Scientist: Which surface does this minibinder cover on its target, the tRNA threonylcarbamoyladenosine biosynthesis protein TsaE from Coriobacteriales?

Colleague: It covers an exposed strand, the loop leading into it and part of a nearby helix. All structures and binding effects here are computed, not measured, and may be mistaken.

Scientist: Here is the target sequence: MSELRLKTASQPQTVALGRMLGGLLVPGDVLVLTGDLGAGKTQLTKGIAAGLGVQADVTSPTFTIEMVYEGTSMPLYHFDLYRLDDPEQLEDTGLFDVLDADGVCAIEWGEQFADQIGPARLDVYVTRLDDEAAPGEEPPREVRLVAHDARGEELVAALRAAQVR

And here is the starting binder: MRIRNLYRMRLLQYEGDRRIVMDASVFRVDGRSWVEIFIRERRRGEVREGIYRVPIRDDSLDSVQQIVEEYARRFR

Predicted starting complex, target first:
């Protein structure tokens, strides 16, 4: 099991990190995005979508359970499971139809359903580092990636290599 | 005739014993935007479905979501 911790100093840096990650994804990849409101999940997701070649304006699907966007070569399935509290409700979302299919799943608030999603995922945690903010400036973020399978390990290794250069 | 798919969305609504799934596909036909809305309501084992195709001027996510929610309200 592998873990990578990265820091971003600004919203554009968070988007750039997402773009780098999005460029590494292949059909069947699943990302579970965890973070409080305002932590930066939407900015990271905008980057991921850009890395996949999505041209539509990506927004938080908090009131919409799923958005499906067309990327250059594969769709992006963007879920927000915030309003769900029972695993039985997952069947209504259509998640299980797309988890191992033709595109990439980005799942916000999916941590509570980790057992149903399974180990074929990359967990991505976005945390505001409020204690590190300069007065009057936006706080930096920590992006923590946790792999649970061989594919997740490949993604972590590739992203780590891009950071070291 | 040229059809360009833009995006799709799914909304869920739970009201008492009602479970409502709303799927919307947004697309353009010869430059004109449309949304196709599929609604499925489940209530105590009964299933009701509806399909609506609606021309739209504004195909933004917020505008389409409002339209879908309106059709869901009327479907009740």
């Amino acid at each position: 099991m592998s873990e990578l911790r990265l820091k971003t100093a600004s919203q554009p840096q968070t988007v750039a990190l997402g773009r780098m990650l999005g460029g590494l994804l292949v059909p069947g990849d699943v990302l579970v995005l965890t973070g409080d409101l305002g932590a930066g999940k939407t900015q990271l997701t905008k980057g991921i979508a850009a890395g996949l070649g999505v041209q539509a304006d990506v927004t938080s699907p908090t009131f919409t359970i799923e958005m499906v966007y067309e990327g250059t070569s594969m769709p992006l399935y963007h879920f927000d499971l915030y309003r769900l509290d029972d695993p039985e409700q997952l069947e209504d979302t259509g998640l299980f139809d797309v988890l191992d299919a033709d595109g990439v799943c980005a799942i916000e608030w999916g941590e509570q359903f980790a057992d149903q999603i399974g180990p074929a995922r990359l967990d991505v945690y976005v945390t505001r580092l409020d204690d590190e903010a300069a007065p009057g400036e936006e706080p930096p973020r920590e992006v923590r990636l946790v792999a649970h399978d061989a594919r997740g390990e490949e993604l972590v290794a590739a992203l780590r290599a891009a950071q070291v250069r | 005739m040229r059809i360009r798919n833009l995006y799709r969305m799914r909304l869920l609504q739970y009201e008492g014993d009602r479970r409502i799934v709303m799927d919307a596909s947004v697309f353009r036909v010869d430059g004109r935007s449309w949304v196709e809305i599929f609604i499925r309501e489940r209530r105590r084992g009964e299933v009701r479905e509806g399909i609506y195709r609606v021309p739209i001027r504004d195909d933004s996510l917020d505008s389409v979501q409002q339209i879908v929610e309106e059709y869901a309200r009327r479907f009740r």

Hypothetically, would Y7F make this binder worse or better?

Colleague: Neither, by prediction. Binder position 7, in the first strand, rests against target M67 with either ring, so the tyrosine hydroxyl seems dispensable. We keep the starting design.

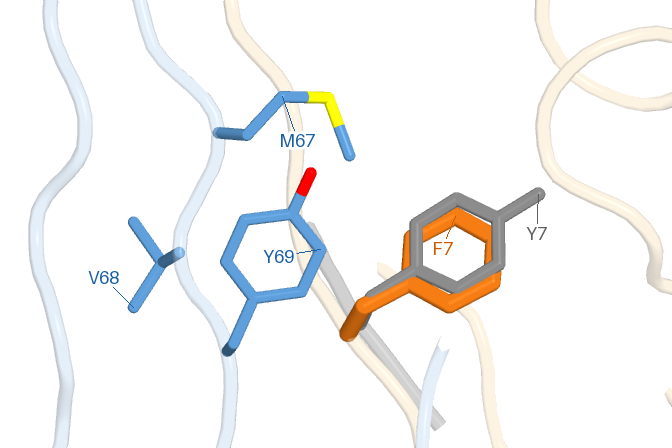
Y7F beside target M67, V68 and Y69, with the old side chain gray, the new one orange and target residues blue. Throughout, dashed lines are the polar contacts of just the one model drawn; the text follows the consensus of the predictions, so the two can differ.

Scientist: Is R10D predicted to strengthen or weaken binding?

Colleague: To weaken it greatly. Binder R10 pairs its backbone with target I65 and E66, touches T93 and hydrogen-bonds to the backbone of D92. With aspartate, the binder has no reliable modelled placement. A short, negative side chain probably suits the neighborhood of acidic E66 and D92 poorly.

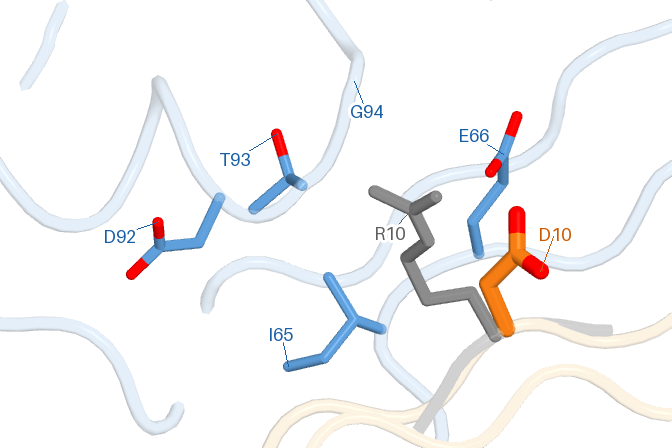
R10D with target I65, E66, D92 and T93.

Scientist: Is L11I+E69L an upgrade?

Colleague: Yes, a large predicted upgrade, and it becomes the best design so far. In the binder's first strand, L11 touches target T64, while I11 reaches F63 as well. In the binder's helix, E69 has no lasting contact, but L69 lies against that same F63. Binder Q65 also gains contact with F63, and binder L61 with target P61. Surrounding an aromatic ring with nonpolar groups plausibly helps, though neither swap can be credited alone.

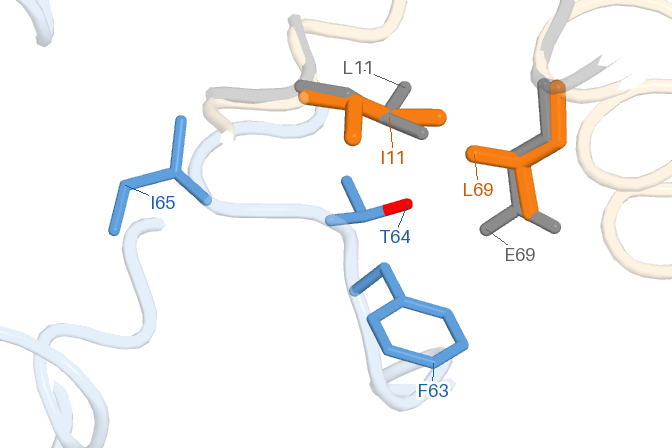
L11I+E69L with target F63, T64 and I65.

Scientist: I'm worried Q65E might wreck binding. Should I be?

Colleague: No, it is expected to enhance it. Q65, in the binder's helix, touches target F63 and hydrogen-bonds to T64. Glutamate keeps both contacts, leans on target P61 and adds hydrogen bonds to the backbone of T62, F63 and T64. A carboxylate can accept bonds from several backbone NH groups in a loop, which likely explains the gain. Q65E joins the best design so far.

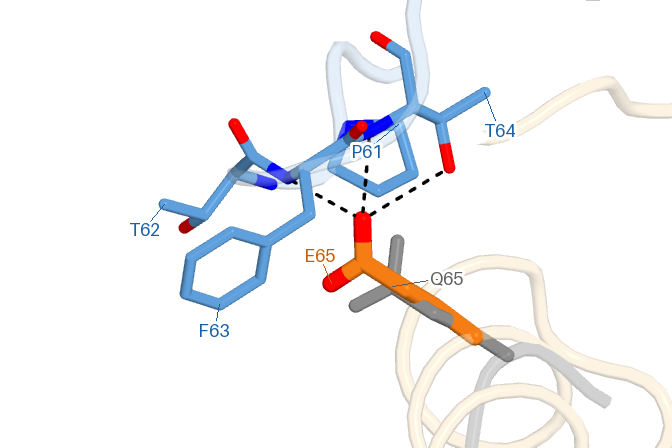
Q65E with target P61, T62, F63 and T64.

Scientist: Does L12K+E65D confer improved recognition of the target?

Colleague: No, predicted recognition worsens sharply. Beforehand, L12 in the binder's first strand nestles against target I65, D92 and T93, and binder E65 holds the loop. Afterward, there is no trustworthy bound arrangement to inspect. Lysine brings charge to a nonpolar contact and aspartate has less reach than glutamate, but this pair cannot tell us which matters.

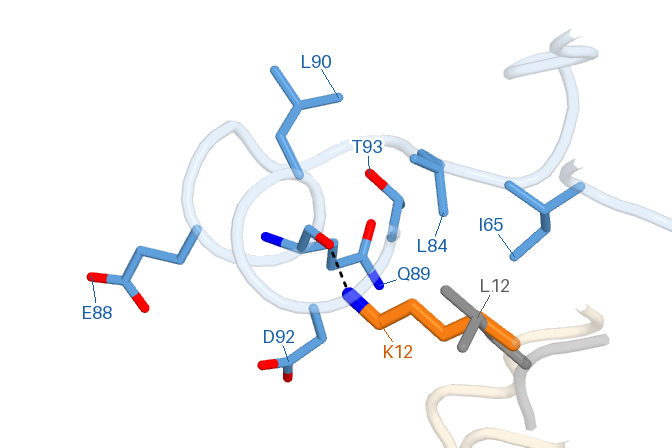
L12K, from L12K+E65D, with target I65, Q89, D92 and T93.

Scientist: Would L61P, hypothetically, make the binder worse or better?

Colleague: Better, according to the predictions. In the best design so far, L61 of the binder's helix touches target P61 and Y69. The proline touches target M67 instead, and binder M9 gains contact with target T64. Proline often disrupts helices but can suit their first turn, and this position appears to be near the start. It may let the binder settle more snugly, though the contacts alone don't establish why. We carry L61P forward.

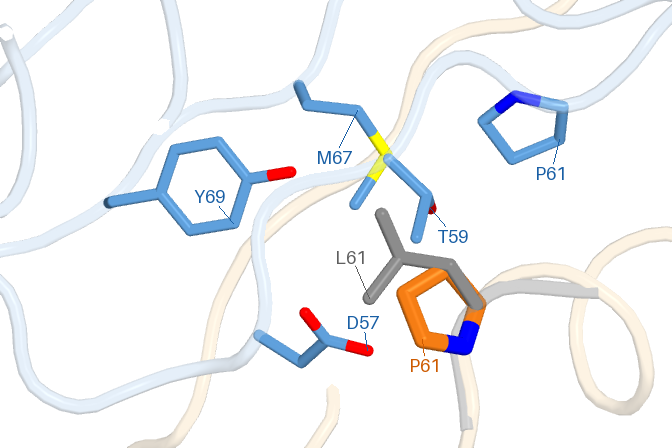
L61P with target P61, M67 and Y69.

Scientist: Is the I11V variant predicted to bind more strongly or more weakly?

Colleague: Neither; predicted binding stays about the same. Valine at binder position 11 touches target F63 and T64 just as isoleucine does. Both are branched and nonpolar, and the extra carbon seems to add little. I11 stays.

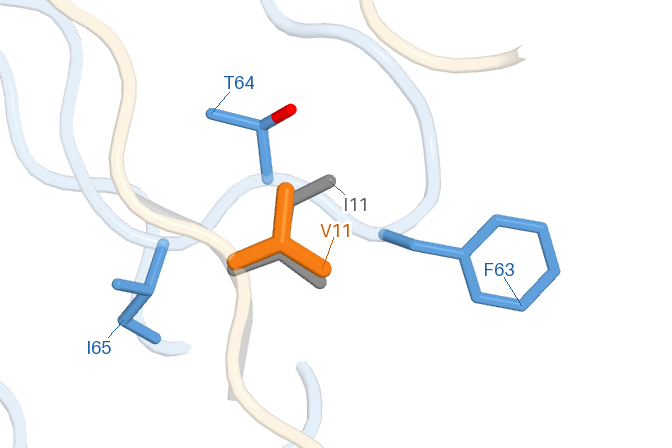
I11V with target F63, T64 and I65.

Scientist: Would D62Y count as an upgrade?

Colleague: No, more of a predicted sidegrade. D62, in the binder's helix, only grazes target P61, whereas tyrosine lies against both T59 and P61. The added contact brings no clear benefit, perhaps because it is at the rim of the interface. We keep D62.

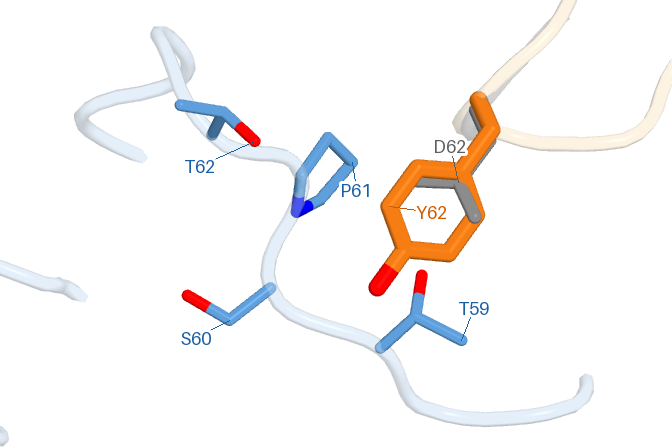
D62Y with target T59, S60, P61 and T62.

Scientist: Should I worry that M9I+R10K might wreck binding?

Colleague: Yes, to a degree: binding is predicted to worsen. In the binder's first strand, M9 spans target T64 and M67, while I9 touches only M67. K10 keeps the backbone pairing and the contact with target T93, but loses arginine's packing against I65 and its hydrogen bond to the D92 backbone. Both replacements have less reach, and either could be responsible. Neither is kept.

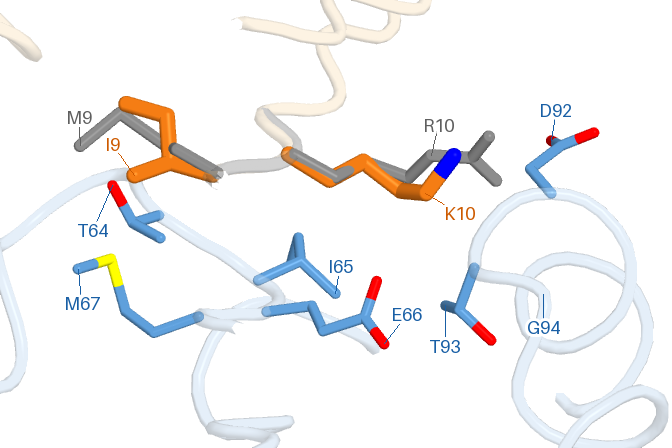
M9I+R10K with target T64, I65, M67, D92 and T93.

Scientist: Does L12N improve recognition?

Colleague: No, computed recognition worsens. Asparagine at binder position 12 still touches target I65 and D92 and adds a hydrogen bond to the D92 backbone, but loses T93. That bond apparently cannot make up for leucine's nonpolar fit, so L12 stays.

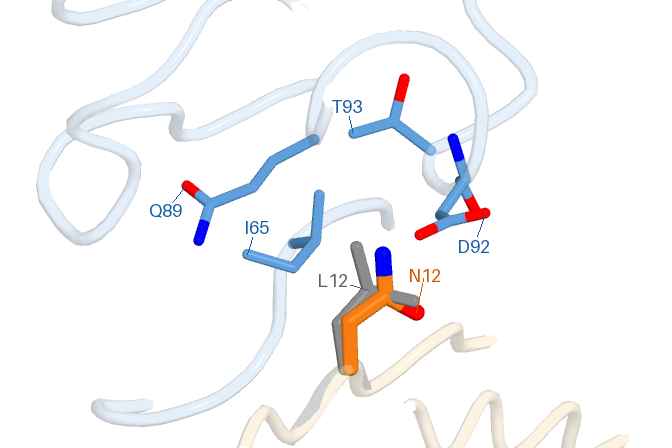
L12N with target I65, Q89, D92 and T93.

Scientist: In principle, would R19K make binding worse or better?

Colleague: Neither, as modelled. R19, in the binder's second strand, forms a salt bridge with target D92. Lysine preserves the bridge and also rests against that residue, so either positive group seems adequate. The best design so far is unchanged.

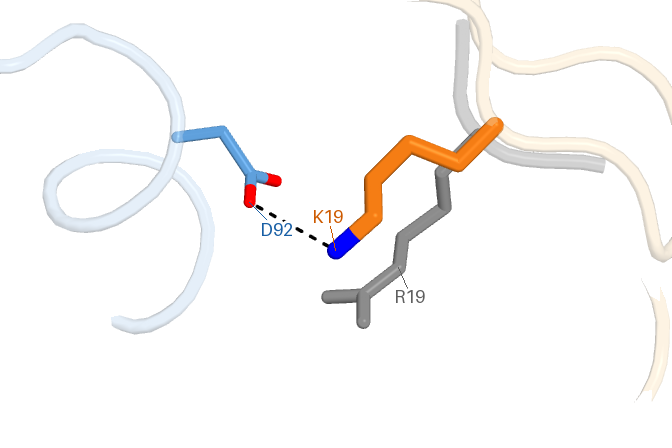
R19K with target D92.

Scientist: Is R10L expected to strengthen or weaken binding?

Colleague: To weaken it. Leucine at binder position 10 keeps the backbone pairing and touches target E66 and T93, while binder R19 gains packing against D92. But arginine's side-chain contact with I65 goes, as does its bond to the D92 backbone, which a hydrocarbon side chain cannot make. Those losses probably outweigh the gains, and R10 stays.

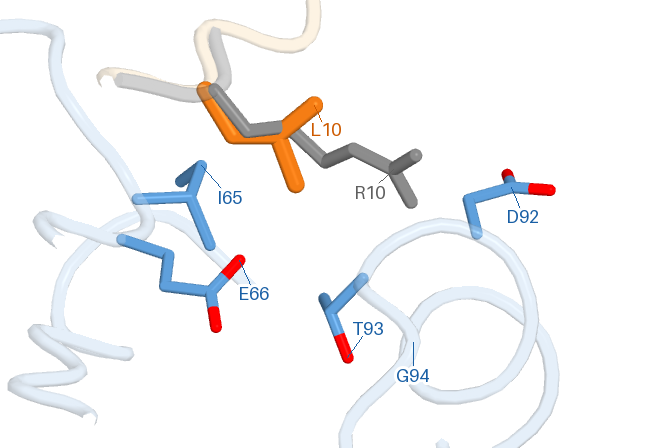
R10L with target I65, E66, D92 and T93.

Scientist: And is R10H an upgrade?

Colleague: No, a predicted downgrade. Histidine also preserves the strand pairing, and it touches and hydrogen-bonds to target E66. However, it gives up the packing against I65 and T93 and the bond to D92. Taken together, the swaps at binder position 10 suggest that arginine's long reach and hydrogen-bonding tip are hard to replace, so we keep it.

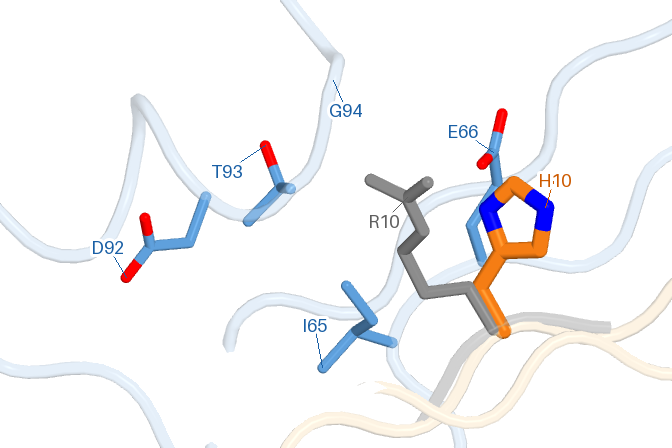
R10H with target I65, E66, D92 and T93.

Scientist: I'm worried L12K on its own might wreck binding. Should I be?

Colleague: Yes, binding is predicted to worsen greatly. The lysine still touches target I65 and D92, forms a salt bridge with D92 and hydrogen-bonds to the Q89 backbone. Yet it loses T93, and binder Y14 stops packing against target Q89. As with asparagine, polar bonds seem a poor trade for leucine's fit. This swap could account for the earlier L12K+E65D result, leaving the effect of E65D unknown. L12 stays.

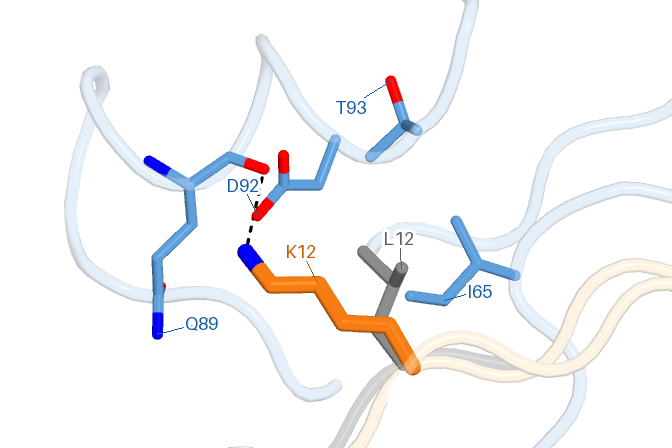
L12K with target I65, Q89, D92 and T93.

Scientist: Does L12W confer better recognition?

Colleague: No, predicted recognition falls steeply. Tryptophan at binder position 12 keeps target I65 and reaches L84 and Q89, but leaves D92 and T93. Being hydrophobic is apparently not enough, and the bulky ring probably cannot sit where leucine does. Every replacement whose contacts can be read here loses T93.

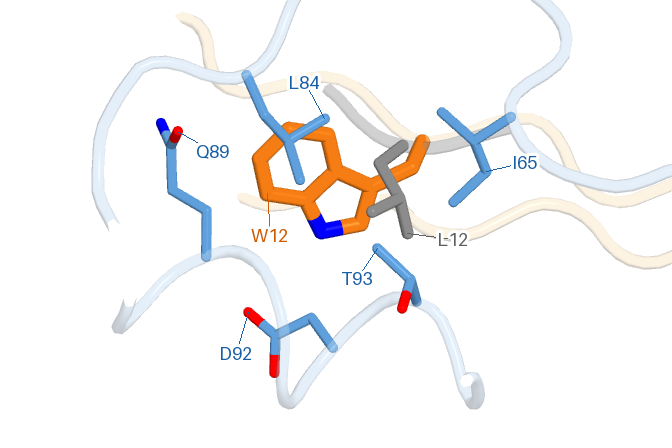
L12W with target I65, L84, Q89, D92 and T93.

Scientist: Which design is best overall?

Colleague: The one carrying L11I+L61P+Q65E+E69L. It is predicted to bind far better than the start, with a confidently modelled interface. Its sequence is: MRIRNLYRMRILQYEGDRRIVMDASVFRVDGRSWVEIFIRERRRGEVREGIYRVPIRDDSPDSVEQIVLEYARRFR

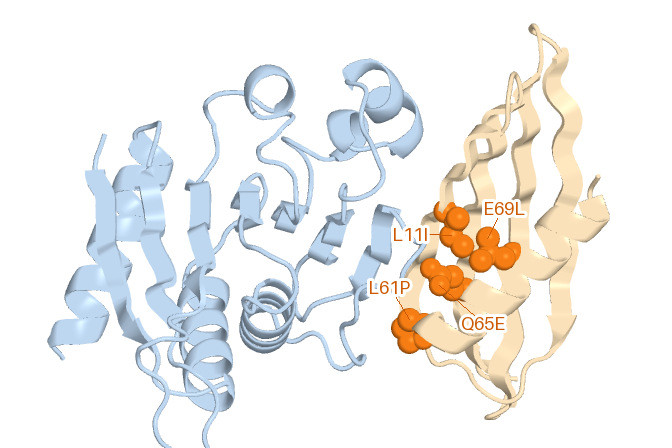
The final complex, with the target pale blue, the binder pale orange and the side chains changed by L11I+L61P+Q65E+E69L as orange spheres.

Scientist: So what does this target want from a binder?

Colleague: The predictions favor a strand that pairs with the target's exposed strand, with binder R8 bonded to target V68 and binder R10 to target I65 and E66. They favor arginine at binder position 10, reaching the target's D92 backbone, and leucine at 12, fitted against target I65, D92 and T93.

At the target's loop, they favor glutamate at binder position 65 for the backbone of T62 through T64, and nonpolar side chains at binder 11 and 69, taken together, around target F63. Proline is preferred to leucine at binder 61, where it joins binder Y7 and M9 against target M67.

There is latitude elsewhere in the binder: tyrosine or phenylalanine at 7, isoleucine or valine at 11, arginine or lysine at 19, and aspartate or tyrosine at 62. The predictions argue against shorter side chains at 10, especially an acidic one, and against polar, charged or bulky ones at 12, even when they offer a new hydrogen bond or salt bridge.